User: The target is cytochrome c from Hyphomicrobiales: MRRLGLAVAVFLSAGAAAAQTARRPVQLDACAPCHGYDGIAKDVEVPHLAGQNVVYLLNQLKAFRTGKRPHKEMRYMSRHMTEQEFEALAEYYAALPRS

The starting design is a 94-residue minibinder: MKELFEIVNLSPTKDGKSYIVNLLVKKKDLEILKKYFKKDEKGYPVLKVGNYIAKGASYQPYDDNYAEIQFEVESKEEAEKIIKEMEKVIKENQ

Computed backbone of the complex, before any changes:
């Protein structure tokens, strides 16, 4: 009740919101079993995501969602995601180092 | 035109030390190439073709007719050489 004004102050960190999105998007737990939290794949049939071009990642997520790029599991994972969620995931993995 | 591969991404990594290459290839040609996708001694995926070893190598379906190949190289010239070696393998097995 008395903290309604403080909720607005959280939005003052809009730049920090972008950094938080790059750190750990909400949907990451769904991606990590296959792609890893570090984006480093251990299987020749799973692409490395770490350090990949952000536009390329975003375009593939959109293509999986629409079925333009058919893939049963990736469509299942992506079909209910918003554009903003895709951007957060793409930015997160694109910022990771490739070891 | 007899291009066996379409480059759909060729971008530097964030640290600028390498390039990530994504190619499209017909699924039938990928079947010929699959045996060159291996794991290194630490268990990480690599593409070993000719005298070249490329890290971060994977393949997966793209659409009804095409598959995608990814690998990492230290230069654009290395990517071109690896692509040429893969073309040789495909042509020798068609």
């Amino acid at each position: 009740m008395r903290r309604l004004g403080l909720a607005v102050a959280v939005f003052l960190s809009a730049g920090a919101a972008a950094a938080q999105t790059a750190r750990r998007p909400v949907q990451l737990d769904a991606c990590a079993p296959c792609h890893g939290y570090d984006g480093i794949a251990k299987d020749v049939e799973v692409p490395h995501l770490a350090g990949q071009n952000v536009v390329y990642l975003l375009n593939q997520l959109k293509a999986f969602r629409t079925g333009k790029r058919p893939h049963k599991e990736m469509r299942y994972m992506s079909r209910h995601m918003t554009e903003q969620e895709f951007e957060a995931l793409a930015e997160y993995y694109a910022a990771l180092p490739r070891s | 035109m007899k291009e066996l591969f379409e480059i759909v991404n060729l971008s530097p990594t964030k640290d600028g030390k390498s390039y990530i290459v994504n190619l499209l290839v017909k699924k039938k040609d990928l079947e010929i190439l699959k045996k060159y996708f291996k794991k290194d001694e630490k268990g990480y995926p690599v593409l070993k073709v000719g005298n070249y070893i490329a890290k971060g190598a994977s393949y997966q379906p793209y659409d009804d007719n095409y598959a995608e190949i990814q690998f990492e190289v230290e230069s654009k010239e290395e990517a071109e050489k690896i692509i040429k070696e893969m073309e040789k393998v495909i042509k020798e097995n068609q």

How does it sit on the target?

Expert: It lays its strands against several target loops and the helical Tyr56. Binder Tyr59 pairs backbone to backbone with target Val44, while binder Tyr44 and Pro45 cover the target loop around Lys42. Binder Asn9 and Asn22 meet target Gln52 and Tyr56, and binder Glu68 and Glu72 form salt bridges with target Arg69 and Arg98, respectively. All structures and outcomes here are a model's predictions, not laboratory measurements.

User: Taking that as the reference, what does I20Y+D63T do?

Expert: Predicted affinity is about the same, so the reference stays. Ile20 rests on target Gln52 and Arg98; tyrosine also reaches His48 and Gly51 and hydrogen-bonds to Arg98 and the Ala50 backbone. Binder loop position 63 remains peripheral. More contacts need not mean a better design.

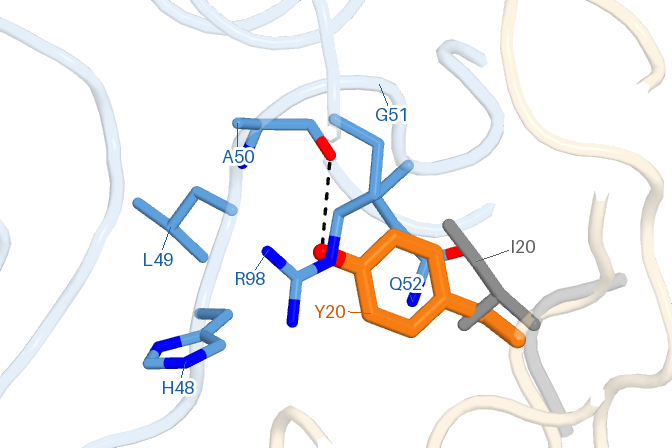
I20Y near target His48, Ala50, Gln52 and Arg98, with the old side chain gray, the new one orange and target residues blue. Each close-up shows one of several predicted models, with close polar atoms joined by dashes; a bond that most other predictions lack is treated as absent in the text.

User: What about K39L+E68R?

Expert: This variant is a poorer predicted binder. Arg68 keeps the hydrogen bond to target Tyr56, but puts a positive charge beside target Arg69, where glutamate makes a salt bridge. Leu39 gives up lysine's bond to the target Lys42 backbone. Repulsion is a plausible cause, though the changes come together.

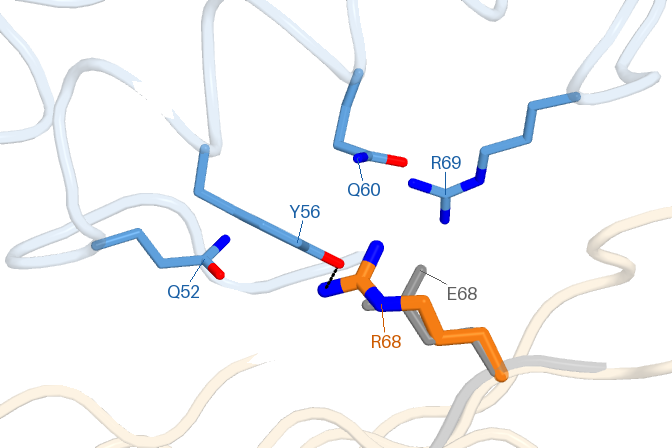
E68R beside target Tyr56 and Arg69.

User: And S18E+Q60M?

Expert: Predicted affinity increases, making this the reference. On the binder strand that pairs with the target, Gln60 touches target Pro47, whereas methionine also reaches Phe64 and His71. A flexible, nonpolar chain probably suits those rings. Binder Glu18, in a loop, newly grazes target Arg98 and may add some charge attraction.

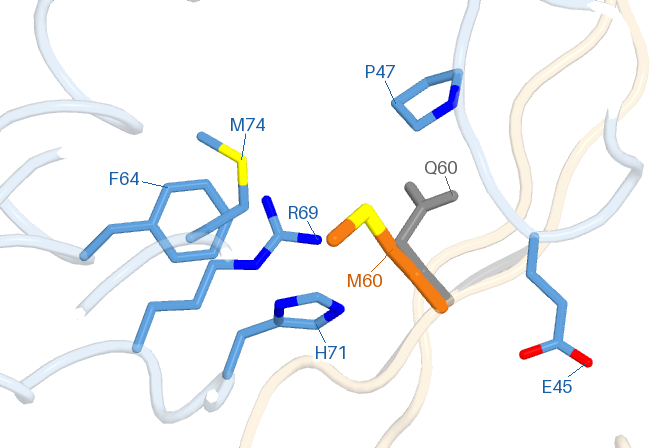
Q60M among target Pro47, Phe64 and His71.

User: How does I20L+Q70S fare?

Expert: Predicted affinity is far lower. Leu20 retains isoleucine's contacts with target Gln52 and Arg98. Ser70, however, loses glutamine's hydrogen bonds to target Gln52 and the His48 backbone, with nothing lasting in their place. Serine seems too short to reach across from its strand.

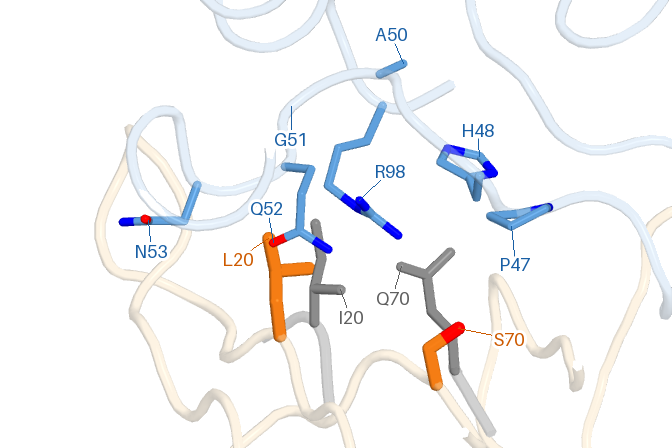
I20L+Q70S with target His48, Gln52 and Arg98.

User: What happens with N9M?

Expert: Predicted affinity hardly moves. On the binder's first strand, methionine stays against target Tyr56 and trades asparagine's hydrogen bond to Gln52 for contact with Asn53. Other contacts shift without net benefit, and the reference stands.

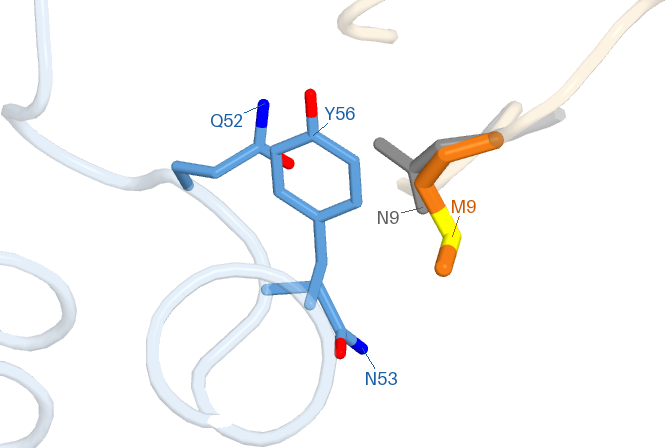
N9M near target Gln52, Asn53 and Tyr56.

User: And K39T?

Expert: It is an equally good predicted binder, and is not adopted. Threonine loses lysine's hydrogen bond to the target Lys42 backbone and finds no other partner, which suggests that this bond is dispensable.

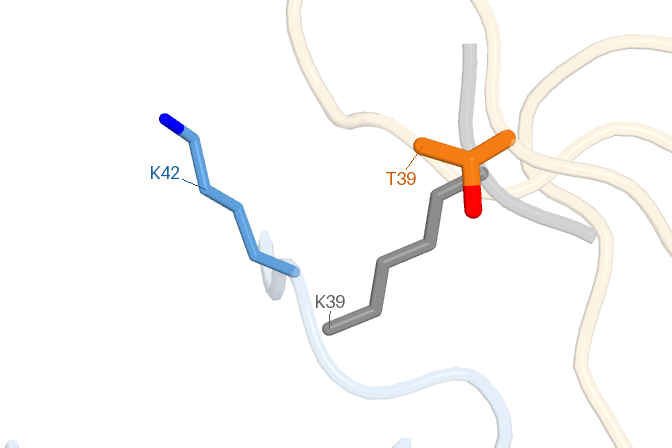
K39T beside target Lys42.

User: What does N9V do?

Expert: It is predicted to improve binding and joins the reference. Valine gives up the bond to target Gln52 but stays against Tyr56, which gains a hydrogen bond from binder Asn22. Since methionine brings no gain here, the benefit may lie in valine's compact, branched shape, which suits strands.

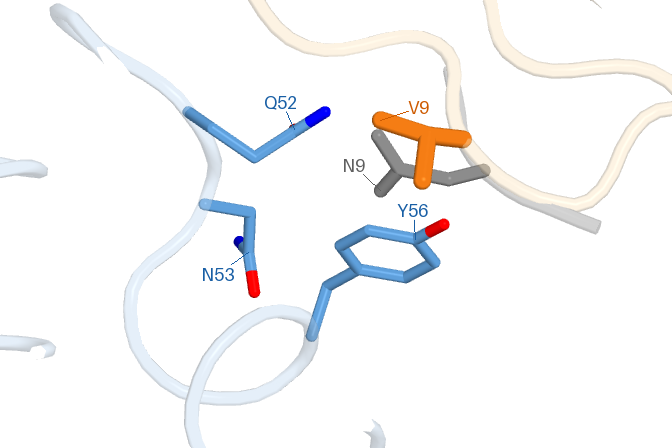
N9V with target Gln52, Asn53 and Tyr56.

User: How about M60E+Y62L?

Expert: Predicted affinity is essentially unchanged, so neither is kept. Glu60 still meets target Pro47 and adds a salt bridge to Arg69, while Leu62 extends its loop's contact from target Arg69 to Pro70 and His71. Binder Pro61 loses its backbone bond to that arginine, perhaps offsetting the gains.

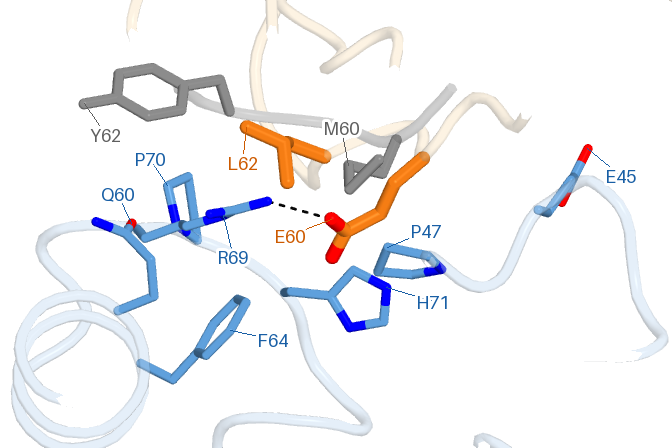
M60E+Y62L near target Pro47, Arg69, Pro70 and His71.

User: What comes of S11A+Y44K?

Expert: Predicted affinity decreases. The ring of binder Tyr44 lies against target Ile40 and Lys42, and lysine holds neither, possibly disfavored by the like charge. Ala11 loses only serine's faint touch on target Asn53, so the missing ring is the likelier cause.

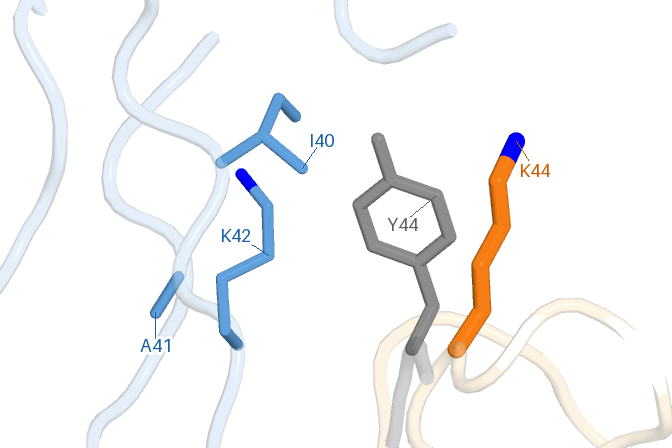
Y44K beside target Ile40, Ala41 and Lys42.

User: And P61D+E68Y?

Expert: This is a far poorer predicted binder. In the reference, Pro61 touches target His71 and bonds through its backbone to Arg69, while Glu68 links target Tyr56 and Arg69. The variant cannot be placed reliably, so its contacts are unknown. Losing proline's rigidity or the salt bridge could each matter.

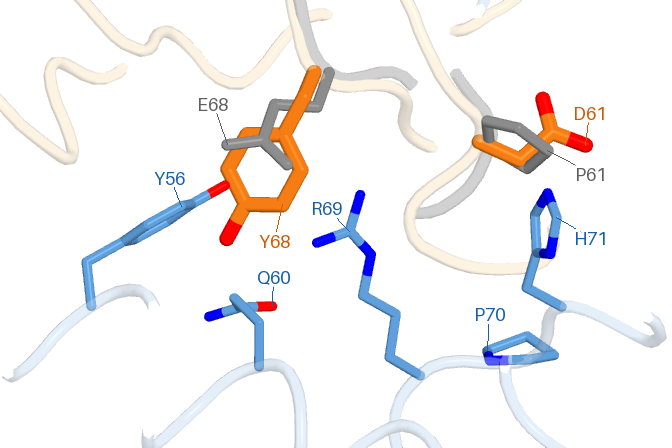
P61D+E68Y with target Tyr56, Arg69 and His71.

User: What about V9G+Q70S?

Expert: The pair is predicted to impair binding severely. Glycine removes valine's packing on target Tyr56 and may loosen the strand. Serine forfeits glutamine's bonds to target Arg98 and the His48 backbone. Both variants containing Q70S fare badly, although neither isolates it.

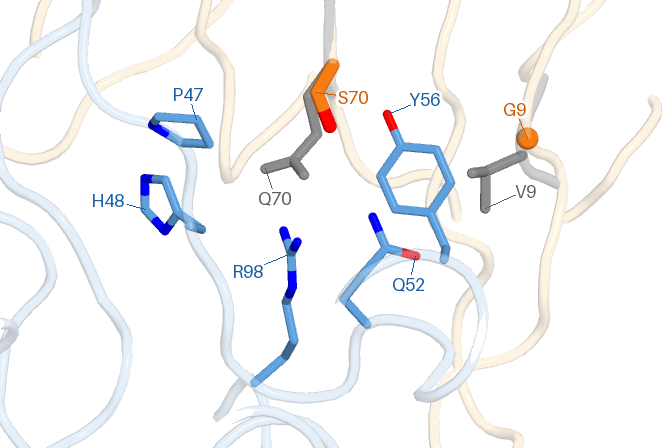
V9G+Q70S near target His48, Tyr56 and Arg98.

User: How does G56K+Y62V do?

Expert: Predicted affinity decreases sharply. Where Gly56 only skims the surface, lysine contacts target Ile40, His48 and Arg98. Val62 loses most of tyrosine's contact with target Arg69, and binder Glu68 loses its salt bridge there. The weaker hold on that arginine, or a loop that needs glycine's flexibility, may outweigh the additions.

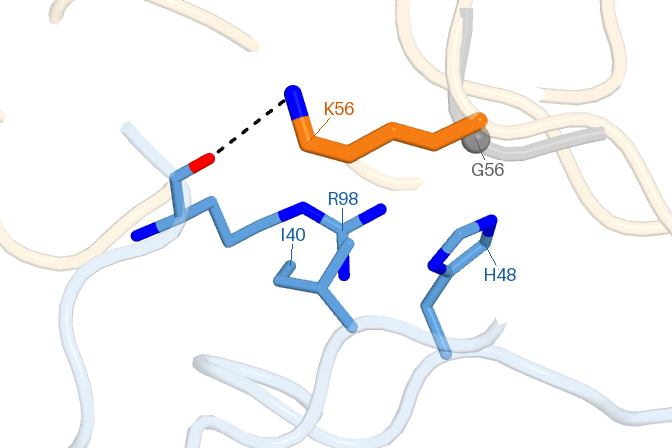
G56K among target Ile40, His48 and Arg98.

User: And I20S+S58L?

Expert: Predicted affinity is much lower, and the binder's placement is too uncertain to read contacts. Serine removes the bulk that Ile20 sets against target Gly51, Gln52 and Arg98. Leucine may be too large where Ser58 skirts target Val44, Val46 and Pro47.

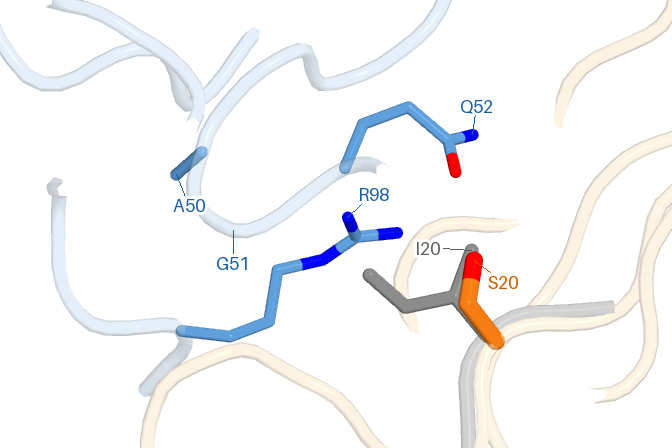
I20S near target Gly51, Gln52 and Arg98, with the variant laid onto the earlier design's pose.

User: What does F37L+Y62F do?

Expert: Predicted affinity stays level, and the reference holds. Phe62 lies against target Arg69 as tyrosine does, suggesting that the hydroxyl matters little. Leu37 retains only a trace of phenylalanine's contact with target Val44, at no evident cost.

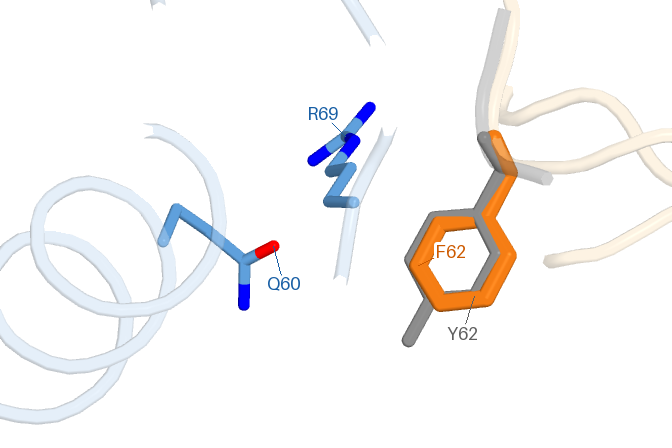
Y62F beside target Gln60 and Arg69.

User: What about T13D+Q70R?

Expert: This variant is a better predicted binder and becomes the reference. Arg70 packs against target His48, replacing glutamine's hydrogen bonds to that residue's backbone and to Arg98. Reach may therefore matter more than those bonds. In a binder loop, Asp13 touches target Arg98 as threonine does, now with a complementary charge. Either change could be responsible.

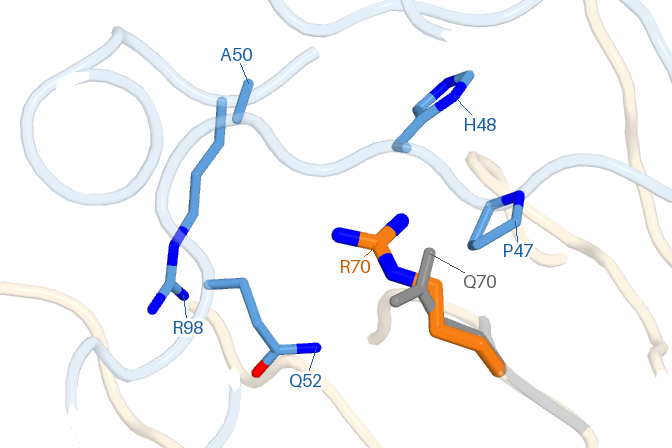
Q70R near target His48, Gln52 and Arg98.

User: How does Y59F+A79L fare?

Expert: Predicted affinity is higher, and both changes enter the reference. Phe59 preserves the backbone pairing with target Val44 and the packing on Val44 and Glu45. Binder position 79 is in a helix, off the interface before and after. Elsewhere, binder Val8 and Asn22 settle against target Tyr56, and binder Ser11 bonds to target Gln52. Contacts at the changed positions do not explain the gain.

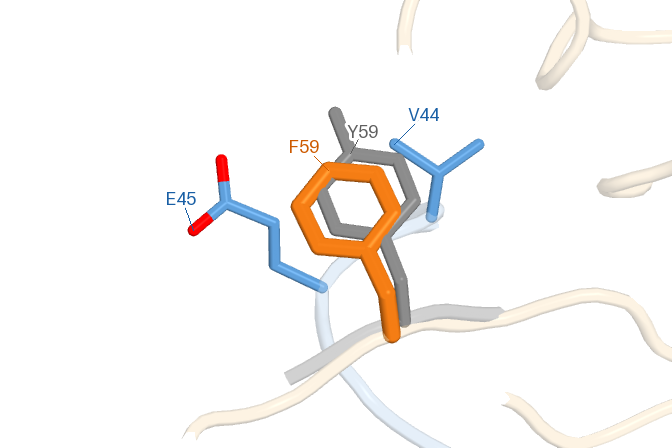
Y59F with target Val44 and Glu45.

User: And N22Y+K38M?

Expert: It is a much poorer predicted binder. Asn22 hydrogen-bonds to both target Gln52 and Tyr56; tyrosine presses on both but bonds only to Gln52. Binder Val8 and Ser11 lose their contacts with that pair, which suggests crowding. Binder position 38 just brushes target Val44 either way.

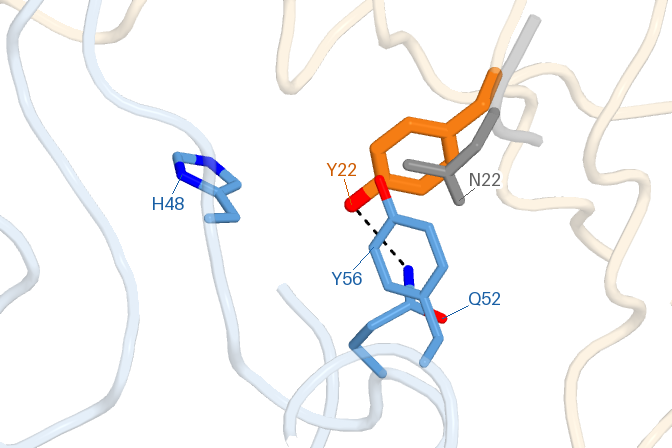
N22Y beside target His48, Gln52 and Tyr56.

User: What happens with A57Y?

Expert: This single change is predicted to impair binding greatly. Tyrosine turns alanine's glancing touch on target Val44 into packing, but binder Val8, Ser11 and Asn22 lose contacts around target Gln52 and Tyr56. Bulk in this loop probably nudges the binder away from that patch.

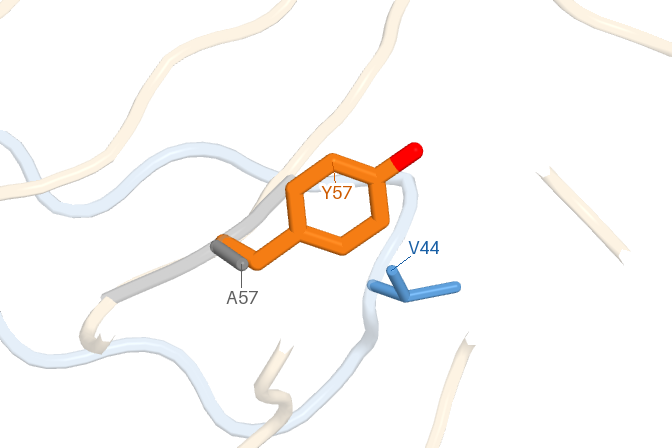
A57Y beside target Val44, with the old binder laid onto the new pose.

User: How about E18S+S58V?

Expert: Predicted affinity decreases steeply, and no dependable arrangement emerges. In the reference, Glu18 only grazes target Arg98, while Ser58 sits against target Pro47. Both variants that enlarge position 58 fare badly, hinting at limited room, but each carries a second change.

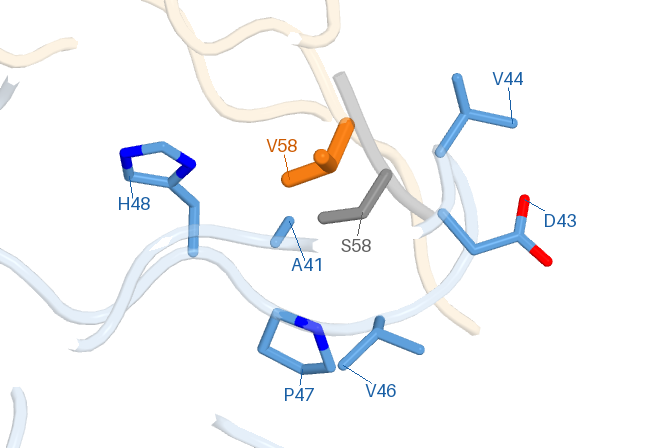
S58V near target Val44, Val46 and Pro47.

User: Which design is best overall?

Expert: It carries N9V+T13D+S18E+Y59F+Q60M+Q70R+A79L and is a far better predicted binder than the start, with a confidently modelled interface. Its sequence is: MKELFEIVVLSPDKDGKEYIVNLLVKKKDLEILKKYFKKDEKGYPVLKVGNYIAKGASFMPYDDNYAEIRFEVESKEELEKIIKEMEKVIKENQ

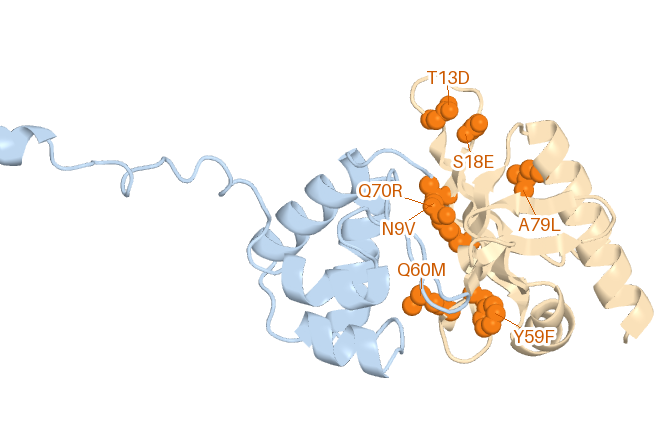
The whole final complex, with the target pale blue, the binder pale orange and side chains that differ from the start as orange spheres.

User: What does this target want from a binder?

Expert: The predictions favor a strand paired with the backbone of target Val44, carrying an aromatic residue at 59 and a long side chain at 60, such as methionine reaching target Pro47, Phe64 and His71. Binder Tyr44 and Pro45 cover the loop around target Lys42. At target Gln52 and Tyr56, they favor compact valine at 9, small, polar asparagine at 22 and a substantial side chain at 20. Target Arg69 is best met by an acid at 68, with proline at 61 and a ring or leucine at 62. Position 70 appears to need enough length to reach target His48, and acids at 13 and 18 may complement target Arg98.

The predictions argue against bulk at 57 and, less certainly because the changes are paired, against enlarging 22, 56 or 58, shortening 70, or placing positive charge at 44 or 68. A new local contact seems worth little if it disturbs the fit elsewhere.